# Antibody substitutions against a secreted protein from Halobacteria

The starting design is an antibody Fv set against a secreted protein from Halobacteria, possibly a single domain of it. Every structure and outcome here is computed, with effects judged by comparing predicted interfaces rather than by experiment.

Target: MKRRNVLRVIGSTVAASLAGCTDASNSNAQSGSGVNIKTTKSVLEKYQSSQKALDDGYQNLDVCIDKLGKPFVNPEFTELSYDQPQVLFYQKTTSGELELAGAEWFVPAESTDEPPELFGEEDRMTLKGPMEGHYPDQPRHYGLHGWLFSENPNGQFAKFNPNITC

Starting design: VH: QVQLVQSGAEVKKPGASVKVSCKASGYTSSSAVIHWVRQAPGQGLEWMGEIILYFYATNYNEKFNTRVTMTRDTSTSTVYMELSSLRSEDTAVYYCVLRDLRTQDIEVIYWGQGTTVTVSS VL: DIQLTQSPSFLSASVGDRVTITCSASTSIESIEWYQQKPGKAPKLLIYTTSKLQSGVPSRFSGSGSGTEFTLTISSLQPEDFATYYCHQRDYKPRTFGQGTKLEIK

Folding the sequences together gives this model.
């Protein structure tokens, strides 16, 4: 099955009845290309509930990685879409509850000729890579970490957040 | 059918190192975490660390941090645990354990058969 | 490190008895697991998330508790329940086990 650099735009604030079509296989054009960070945060706010993440097919790895937190992963998300990060990062509070801290998006390198982008013109972020696969059968990929729900002294899109401790 | 097959028994002298392998056949989930747990003769269970396949990251029990290294070979679906500077108290059965918490209602867990490591002078 | 202290360390009981094993954590934790281990074998998961029964485990096994105090109960002891039982926490690094409870059948 071909993986594409085609992105999908969902939750656009543009109410134009004549949204421009992209011919990128009607895929679901560059998802996130017109969707800014503010809208992305709003759409992902539902995942403050880790149960909602489980209901949507995220799997709790049951680990904590220093400076990343507790990852929930969704292996069914194989394409880049602003509202479908492959990873959600949680931090346990002092009360024992999980709080959403950030997310990771990635796309296989072979699905695109150039590093893809997220968050529209104003907030544009280019995914980093290509990097080697981390687990068996994972292809080389581009990725982006976004600390959208926590403060990160290294920057909102830095790989690590030193405020996240295990 | 999922099976974790570990390398065979080892006899080592104090100060040497041992490297135990664990091959996970029939299991390909990206969300799996491989743990290492040991048990000295007549003793309880001790968690040594874990390798998180999705991120190629490790967490070690700090008791072993400077002596234990966990690695993987992505091409063979094999993980390794190496324990250096062996002492007699490292004599134990070493288990690899695959865990994959797919949902809160389903727990996937598989244990290797264990590898006996004997450290004797 | 979270210390898990099991009580009792050793228990002798008759077939049909109700057996309770406790696990006390040195600080509050979210949940516990219970393992059964027979001589020469790898441990077998019985209970996860404090009270959820693992697939294939008889319903005579149950778990409960919260905070620092957790229990494993065998409602009607069977001859095959002779084993050592371990509690295990995974909420904090390093992950730790209790020291074990050896259960002998009279």
């Amino acid at each position: 099955m071909k993986r594409r650099n085609v992105l999908r735009v969902i939750g656009s604030t543009v109410a134009a009845s004549l949204a421009g079509c992209t011919d990128a296989s009607n895929s679901n054009a560059q998802s996130g290309s017109g969707v800014n960070i503010k809208t992305t945060k709003s759409v992902l706010e539902k995942y403050q509930s880790s149960q909602k993440a489980l209901d949507d097919g995220y799997q709790n790895l049951d680990v904590c990685i220093d400076k990343l937190g507790k990852p929930f992963v969704n292996p069914e998300f194989t394409e880049l879409s602003y509202d479908q990060p492959q990873v959600l990062f949680y931090q346990k509070t002092t009360s024992g509850e999980l709080e959403l801290a950030g997310a990771e998006w990635f796309v296989p390198a072979e699905s695109t000729d150039e590093p893809p982008e997220l968050f529209g013109e104003e907030d544009r972020m280019t995914l980093k890579g290509p990097m080697e696969g981390h687990y068996p059968d994972q292809p080389r990929h581009y990725g982006l970490h976004g600390w959208l729900f926590s403060e990160n002294p290294n920057g909102q899109f830095a790989k690590f957040n030193p405020n996240i401790t295990c | 059918q999922v099976q974790l097959v570990q390398s065979g028994a080892e006899v080592k002298k104090p100060g040497a190192s041992v490297k135990v392998s664990c091959k996970a056949s029939g299991y390909t989930s990206s969300s799996a975490v491989i743990h290492w747990v040991r048990q000295a003769p007549g003793q309880g269970l001790e968690w040594m660390g874990e390798i998180i396949l999705y991120f190629y990251a490790t967490n070690y029990n700090e008791k072993f941090n400077t002596r234990v290294t966990m690695t993987r070979d992505t091409s063979t679906s094999t993980v390794y645990m190496e324990l250096s500077s062996l002492r007699s108290e490292d004599t134990a059965v070493y288990y690899c354990v695959l865990r994959d918490l797919r949902t809160q209602d389903i727990e996937v867990i598989y244990w290797g058969q264990g590898t006996t490591v004997t450290v004797s002078s | 490190d979270i210390q898990l202290t099991q009580s009792p360390s050793f228990l002798s009981a008759s077939v049909g008895d109700r057996v309770t094993i406790t696990c006390s954590a040195s600080t509050s934790i979210e949940s516990i697991e219970w393992y059964q281990q027979k001589p020469g074998k790898a441990p077998k998961l019985l209970i996860y998330t404090t009270s959820k029964l693992q697939s294939g485990v008889p319903s005579r096994f149950s778990g409960s508790g919260s905070g620092t105090e957790f229990t494993l109960t065998i409602s009607s002891l069977q001859p095959e329940d002779f084993a050592t039982y371990y509690c295990h926490q995974r909420d904090y690094k390093p992950r730790t086990f209790g020291q074990g409870t050896k259960l002998e059948i009279k």

Numbering is sequential along each chain, and residues without a chain label belong to the target. Heavy-chain CDR-H2 lies across a largely hydrophobic patch including Leu61, Val63, Ile65, Pro71, Val73 and Val87. CDR-H1 reaches Gln59 and Tyr135, CDR-H3 meets the helix bearing Gln51 and Leu54, and light-chain CDR-L3 engages Asp62 and Lys92. Each mutant is built on and compared with the best design so far, the incumbent.

1. Heavy-chain Ser31Leu replaces a CDR-H1 serine that hydrogen-bonds to Gln59. Predicted binding is far worse than the incumbent's. No reliable pose emerges. Leucine's side chain cannot make that bond, which may matter in this background, but the cause is unresolved.

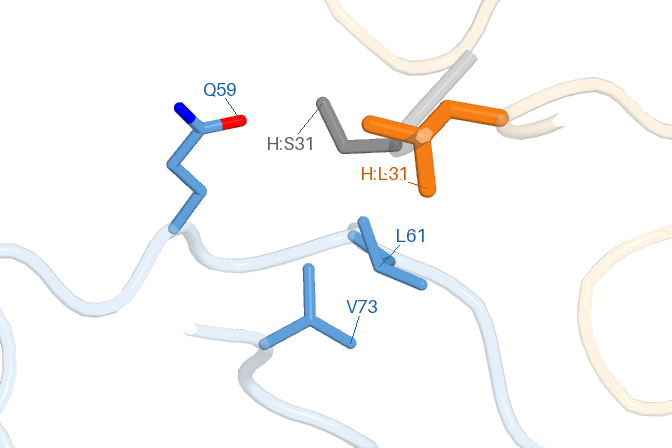
Heavy-chain Ser31Leu near Gln59, Leu61 and Val73, with the old side chain gray, the new one orange and target residues blue. Here and below, any dashes link polar atoms that lie close in one sampled model; the discussion ignores those that don't recur across predictions.

2. Heavy-chain Ser31Asp + Ile52Leu alters the same serine and a CDR-H2 isoleucine resting on Val63 and Ile65. The complex is expected to be much less stable, and its arrangement is uncertain. Either a charge near hydrophobic residues or the altered branching could be responsible.

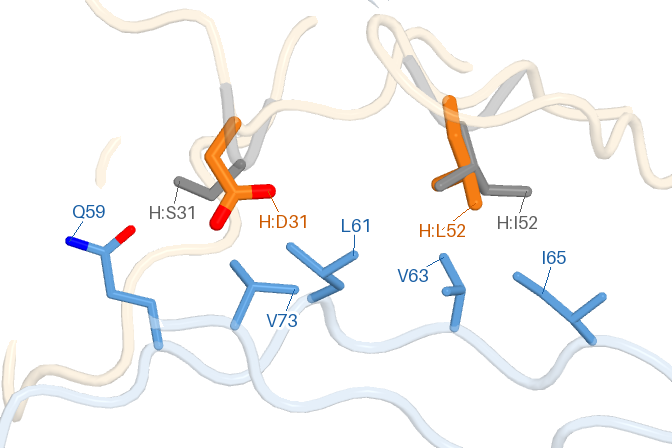
Heavy-chain Ser31Asp + Ile52Leu, laid onto the incumbent's pose, near Gln59, Val63 and Ile65.

3. Heavy-chain Ile52Thr + Tyr54Gly changes that isoleucine and a tyrosine touching Val73, Val87, Phe106 and Tyr135. Predicted recognition deteriorates sharply, leaving no trustworthy pose. Both substitutions remove nonpolar surface, and glycine may also loosen the loop.

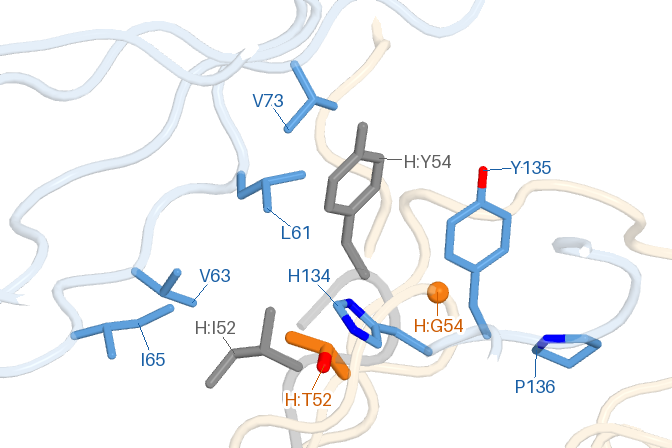
Heavy-chain Ile52Thr + Tyr54Gly, laid onto the incumbent's pose, near Val63, Ile65, Val73 and Tyr135.

4. Heavy-chain Tyr54Trp + Tyr56Asn + light-chain Arg95His changes the same tyrosine, another lying against His134, and an arginine hydrogen-bonded to the Asp62 backbone. Modelled binding is worse than the incumbent's. The tryptophan trades Phe106 for Pro75, the asparagine keeps His134, and the histidine finds no steady partner. Light-chain Lys93 gains a bond to the Cys64 backbone while light-chain Asp91 loses its backbone bond to Lys92. Losing the arginine's hold is one plausible cause.

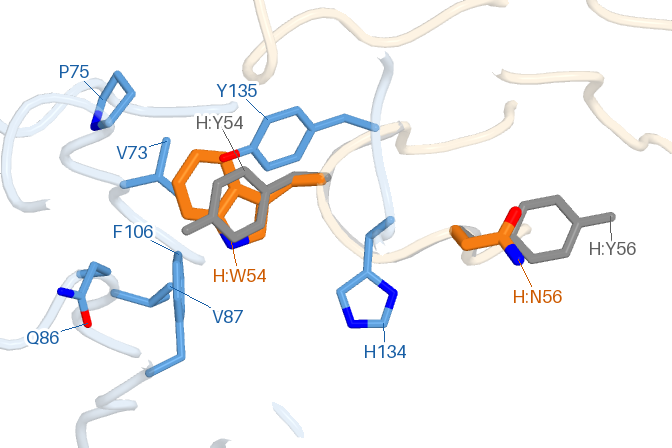
Heavy-chain Tyr54Trp + Tyr56Asn near Val73, Pro75, Phe106 and His134.

5. Heavy-chain Tyr56Asp + Leu101His replaces the tyrosine on His134 and a CDR-H3 leucine touching Asn60. The complex is predicted to be more stable, so this mutant becomes the incumbent. The aspartate only grazes His134, while the histidine settles against Asp62. Light-chain Arg90 now also packs against Asp62, light-chain Arg95 adds a salt bridge to it, and heavy-chain Ala57 meets Ile65. Better pairing around this acidic residue may explain the gain, though neither substitution is tested alone.

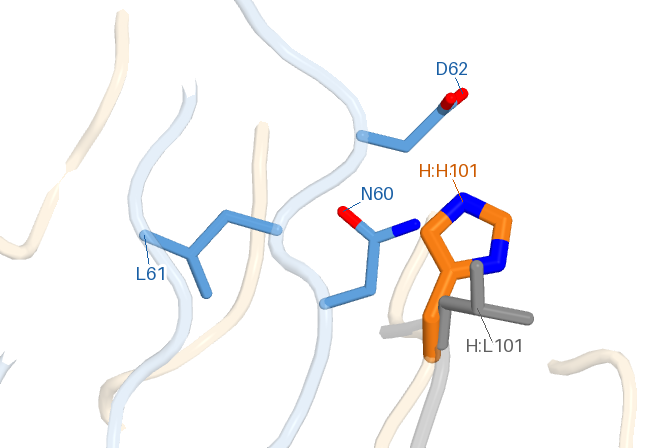
Heavy-chain Leu101His near Asn60, Leu61 and Asp62.

6. Heavy-chain Ile52Gln + light-chain Arg95Gly changes the residues holding Val63 and Ile65, and Asp62, respectively. Recognition is expected to fall steeply, and no dependable pose is found. A polar amide probably suits the hydrophobic patch poorly, and glycine cannot form a salt bridge.

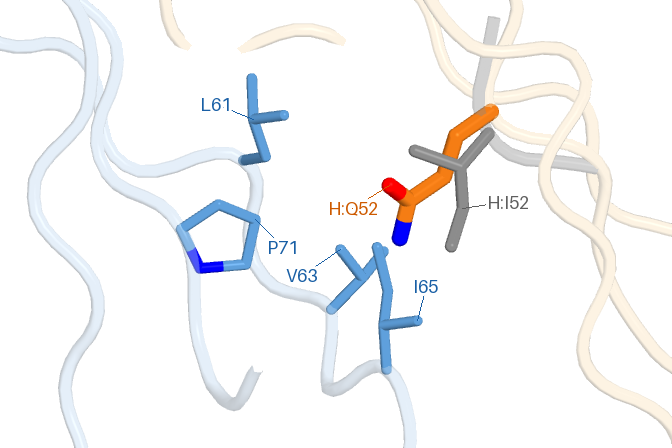
Heavy-chain Ile52Gln, laid onto the incumbent's pose, near Val63 and Ile65.

7. Heavy-chain Tyr54Val + light-chain Tyr92Pro replaces one ring touching Leu61, Val73, Val87, Phe106 and Tyr135, and another touching Lys92. Predicted binding is on par with that of the incumbent, which stays. The valine keeps only Tyr135, and the proline has no steady contact. Heavy-chain Ser31 now packs against Gln59 and Leu61, and heavy-chain Arg72 against His134, perhaps compensating. Neither ring appears essential.

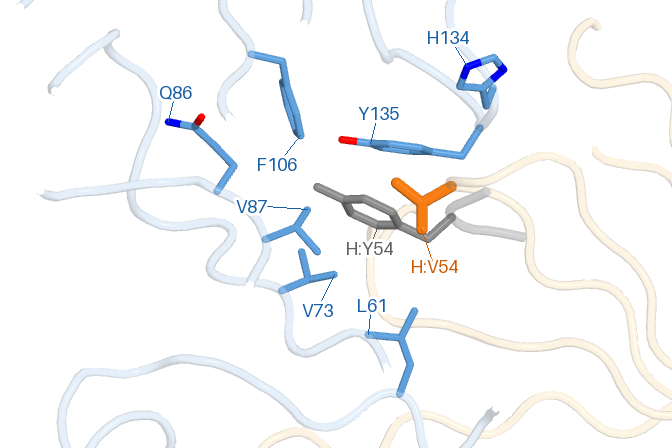
Heavy-chain Tyr54Val near Val73, Val87, Phe106 and Tyr135.

8. Heavy-chain Thr58Ile changes a CDR-H2 residue with no steady target contact. The modelled complex is more stable, and the substitution is carried forward. The isoleucine makes no steady contact either, but heavy-chain Phe55 gains Val73 and heavy-chain Asp56 packs against His134. Some contacts lapse, including the salt bridge from light-chain Arg95. The benefit is presumably indirect, perhaps through the loop's shape.

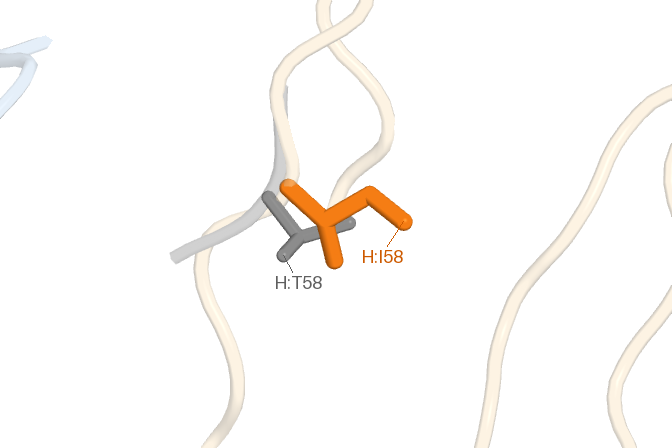
Heavy-chain Thr58Ile, with no target residue close enough to draw.

9. Heavy-chain Tyr54Gly + Gln104Met changes the tyrosine, now on Val73 and Val87, and a CDR-H3 glutamine that rests on Leu54 and hydrogen-bonds to its backbone. Computed recognition deteriorates greatly, with no convincing pose. Since valine was tolerated in place of the tyrosine, glycine's flexibility or the lost glutamine bond seems a likelier cause than the missing ring.

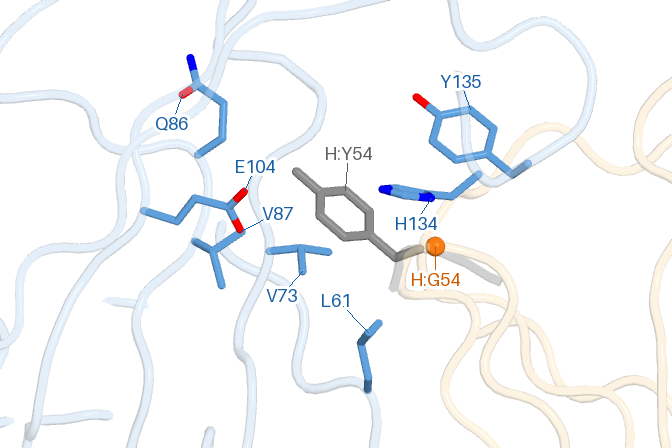
Heavy-chain Tyr54Gly, laid onto the incumbent's pose, near Val73, Val87 and Tyr135.

10. Heavy-chain Ser30Lys lengthens a CDR-H1 residue lying against Tyr135. Expected binding matches the incumbent's, and the serine stays. The lysine keeps that contact and adds none, suggesting an edge position with room to spare.

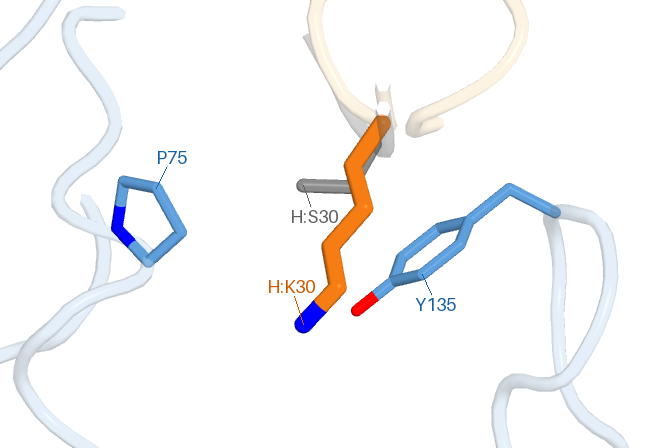
Heavy-chain Ser30Lys near Pro75 and Tyr135.

11. Heavy-chain Phe55Asp + Arg102Lys replaces a ring nestled among Leu61, Ile65, Pro71, Val73, Val87 and Phe89, and an arginine whose backbone bonds to Gln59. The complex is predicted to be far less stable and has no credible pose. Lysine preserves both charge and backbone, so suspicion falls on placing a carboxylate in a hydrophobic pocket.

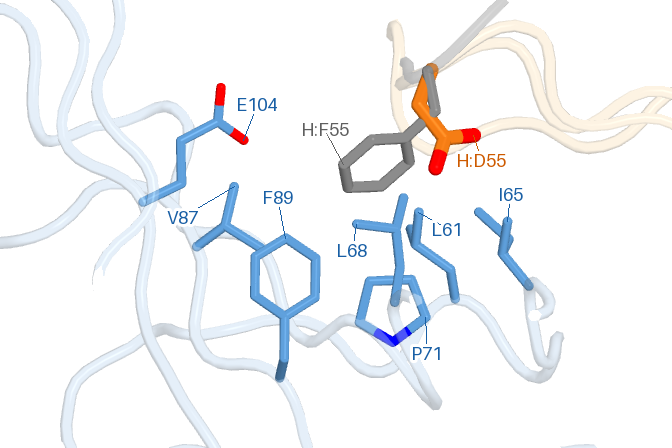
Heavy-chain Phe55Asp, laid onto the incumbent's pose, near Leu61, Ile65, Pro71, Val87 and Phe89.

12. Heavy-chain Val33Thr + Leu53Gln changes a valine on Val63 and a leucine brushing His134 and Tyr135. Predicted recognition continues essentially unaltered, and the incumbent stands. The threonine only skims Val63, while the glutamine packs against Tyr135. Heavy-chain Tyr54 gains Leu61 and heavy-chain Phe55 loses Val73, so small gains and losses may cancel.

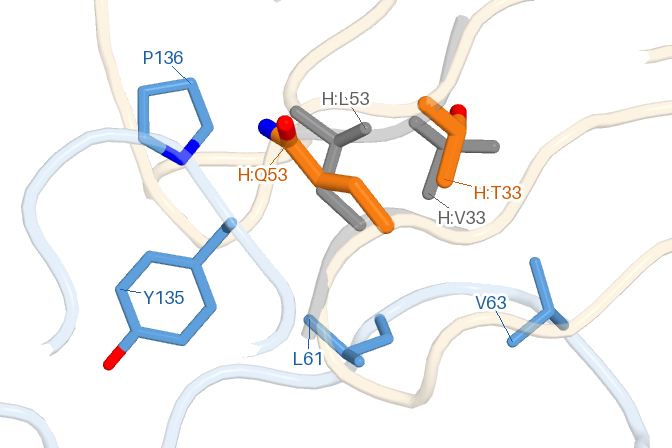
Heavy-chain Val33Thr + Leu53Gln near Val63 and Tyr135.

13. Heavy-chain Phe55Trp enlarges the ring in the pocket lined by Leu61, Ile65, Pro71, Val73, Val87 and Phe89. Computed binding is far worse than the incumbent's, without a reliable pose. This substitution stands alone, and the likely reading is that the pocket cannot accommodate an indole.

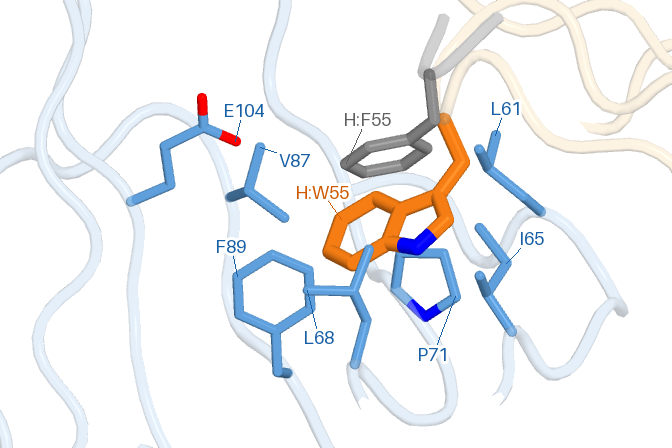
Heavy-chain Phe55Trp, laid onto the incumbent's pose, near Leu61, Ile65, Pro71, Val87 and Phe89.

14. Heavy-chain Glu50Arg + Asp56Leu + light-chain Arg90Tyr changes a glutamate grazing Val63, the aspartate on His134, and an arginine salt-bridged to Asp62. The complex is expected to be much less stable, and its geometry is uncertain. The lost salt bridge and the bulky charge reversal beside Val63 are both plausible causes.

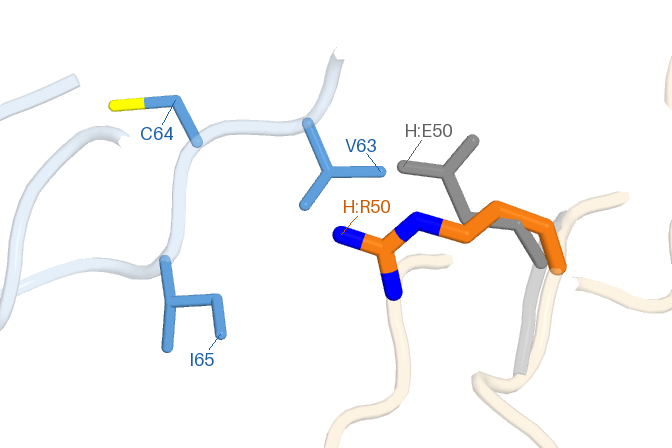
Heavy-chain Glu50Arg, laid onto the incumbent's pose, near Val63, Cys64 and Ile65.

15. Heavy-chain Ser31Leu + Leu53Pro + light-chain Asp91Glu changes the serine bonded to Gln59, the leucine brushing His134 and Tyr135, and an aspartate now without a steady partner. Predicted recognition improves, making this the incumbent. The new leucine packs against Gln59, Leu61, Val73 and Pro75, while heavy-chain Asp100 takes over hydrogen bonding to Gln59. The proline touches only lightly, and the longer glutamate forms a salt bridge with Lys92. Heavy-chain Ser31Leu fared badly alone in the starting design, so its effect apparently depends on the accompanying or earlier substitutions.

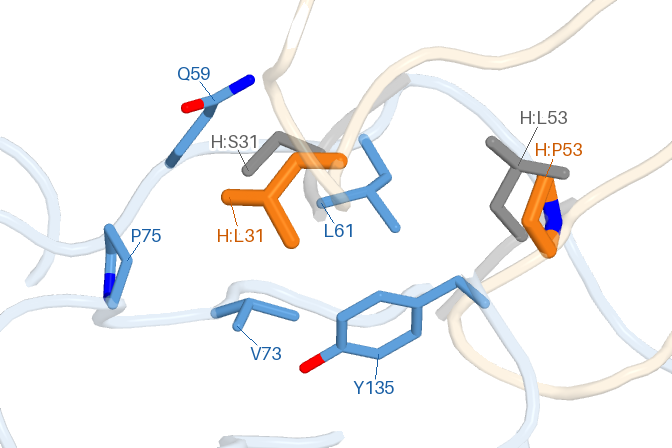
Heavy-chain Ser31Leu + Leu53Pro near Gln59, Leu61, Val73, Pro75 and Tyr135.

16. Heavy-chain Ile52Phe + Phe55Tyr + light-chain Tyr92Leu changes the isoleucine on Val63 and Ile65, the pocket ring, and a tyrosine grazing Lys92. Modelled binding is far worse than the incumbent's, and the pose shifts. The new phenylalanine keeps Val63 and Ile65, but the new tyrosine loses Leu61, Val73 and Val87 while gaining Leu68. The light-chain leucine has no steady contact. Heavy-chain Leu31 loses most of its packing, and new polar contacts to Asp66 and Lys92 do not compensate. Added bulk in CDR-H2 probably displaces the loop.

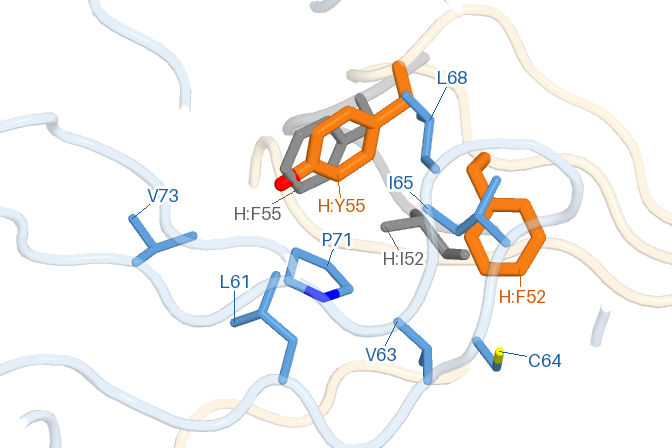
Heavy-chain Ile52Phe + Phe55Tyr near Leu61, Val63, Ile65, Leu68 and Pro71.

The best design overall is mutant 15, carrying heavy-chain Ser31Leu + Leu53Pro + Tyr56Asp + Thr58Ile + Leu101His + light-chain Asp91Glu. Its interface is confidently modelled, and it is predicted to bind far better than the starting design.

Final design: VH: QVQLVQSGAEVKKPGASVKVSCKASGYTSSLAVIHWVRQAPGQGLEWMGEIIPYFDAINYNEKFNTRVTMTRDTSTSTVYMELSSLRSEDTAVYYCVLRDHRTQDIEVIYWGQGTTVTVSS VL: DIQLTQSPSFLSASVGDRVTITCSASTSIESIEWYQQKPGKAPKLLIYTTSKLQSGVPSRFSGSGSGTEFTLTISSLQPEDFATYYCHQREYKPRTFGQGTKLEIK

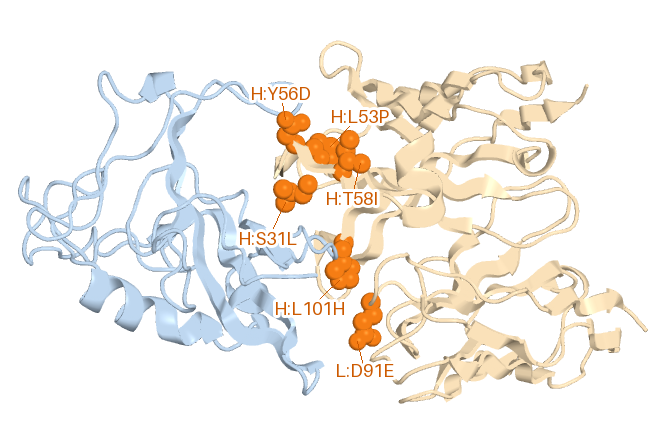
The final complex, with the target pale blue, the binder pale orange and side chains that differ from the start as orange spheres.

The predictions favor a closely fitted hydrophobic center: heavy-chain Phe55 in the pocket running from Leu61 to Phe89, heavy-chain Ile52 on Val63 and Ile65 and, in the final background, heavy-chain Leu31 on Val73 and Pro75. Heavy-chain Ile58 seems to help indirectly. Around this center they favor complementary polar groups: light-chain Arg90 and Arg95 at Asp62, light-chain Glu91 at Lys92, heavy-chain Asp100 at Gln59 and heavy-chain Gln104 at Gln51. Heavy-chain positions 30, 33 and 53 tolerate some change, as does 54.

The predictions argue most directly against enlarging heavy-chain Phe55. Charging that position, replacing heavy-chain Ile52, putting glycine at heavy-chain 54 and removing either light-chain arginine at Asp62 also look best avoided, although each was tried only alongside other substitutions.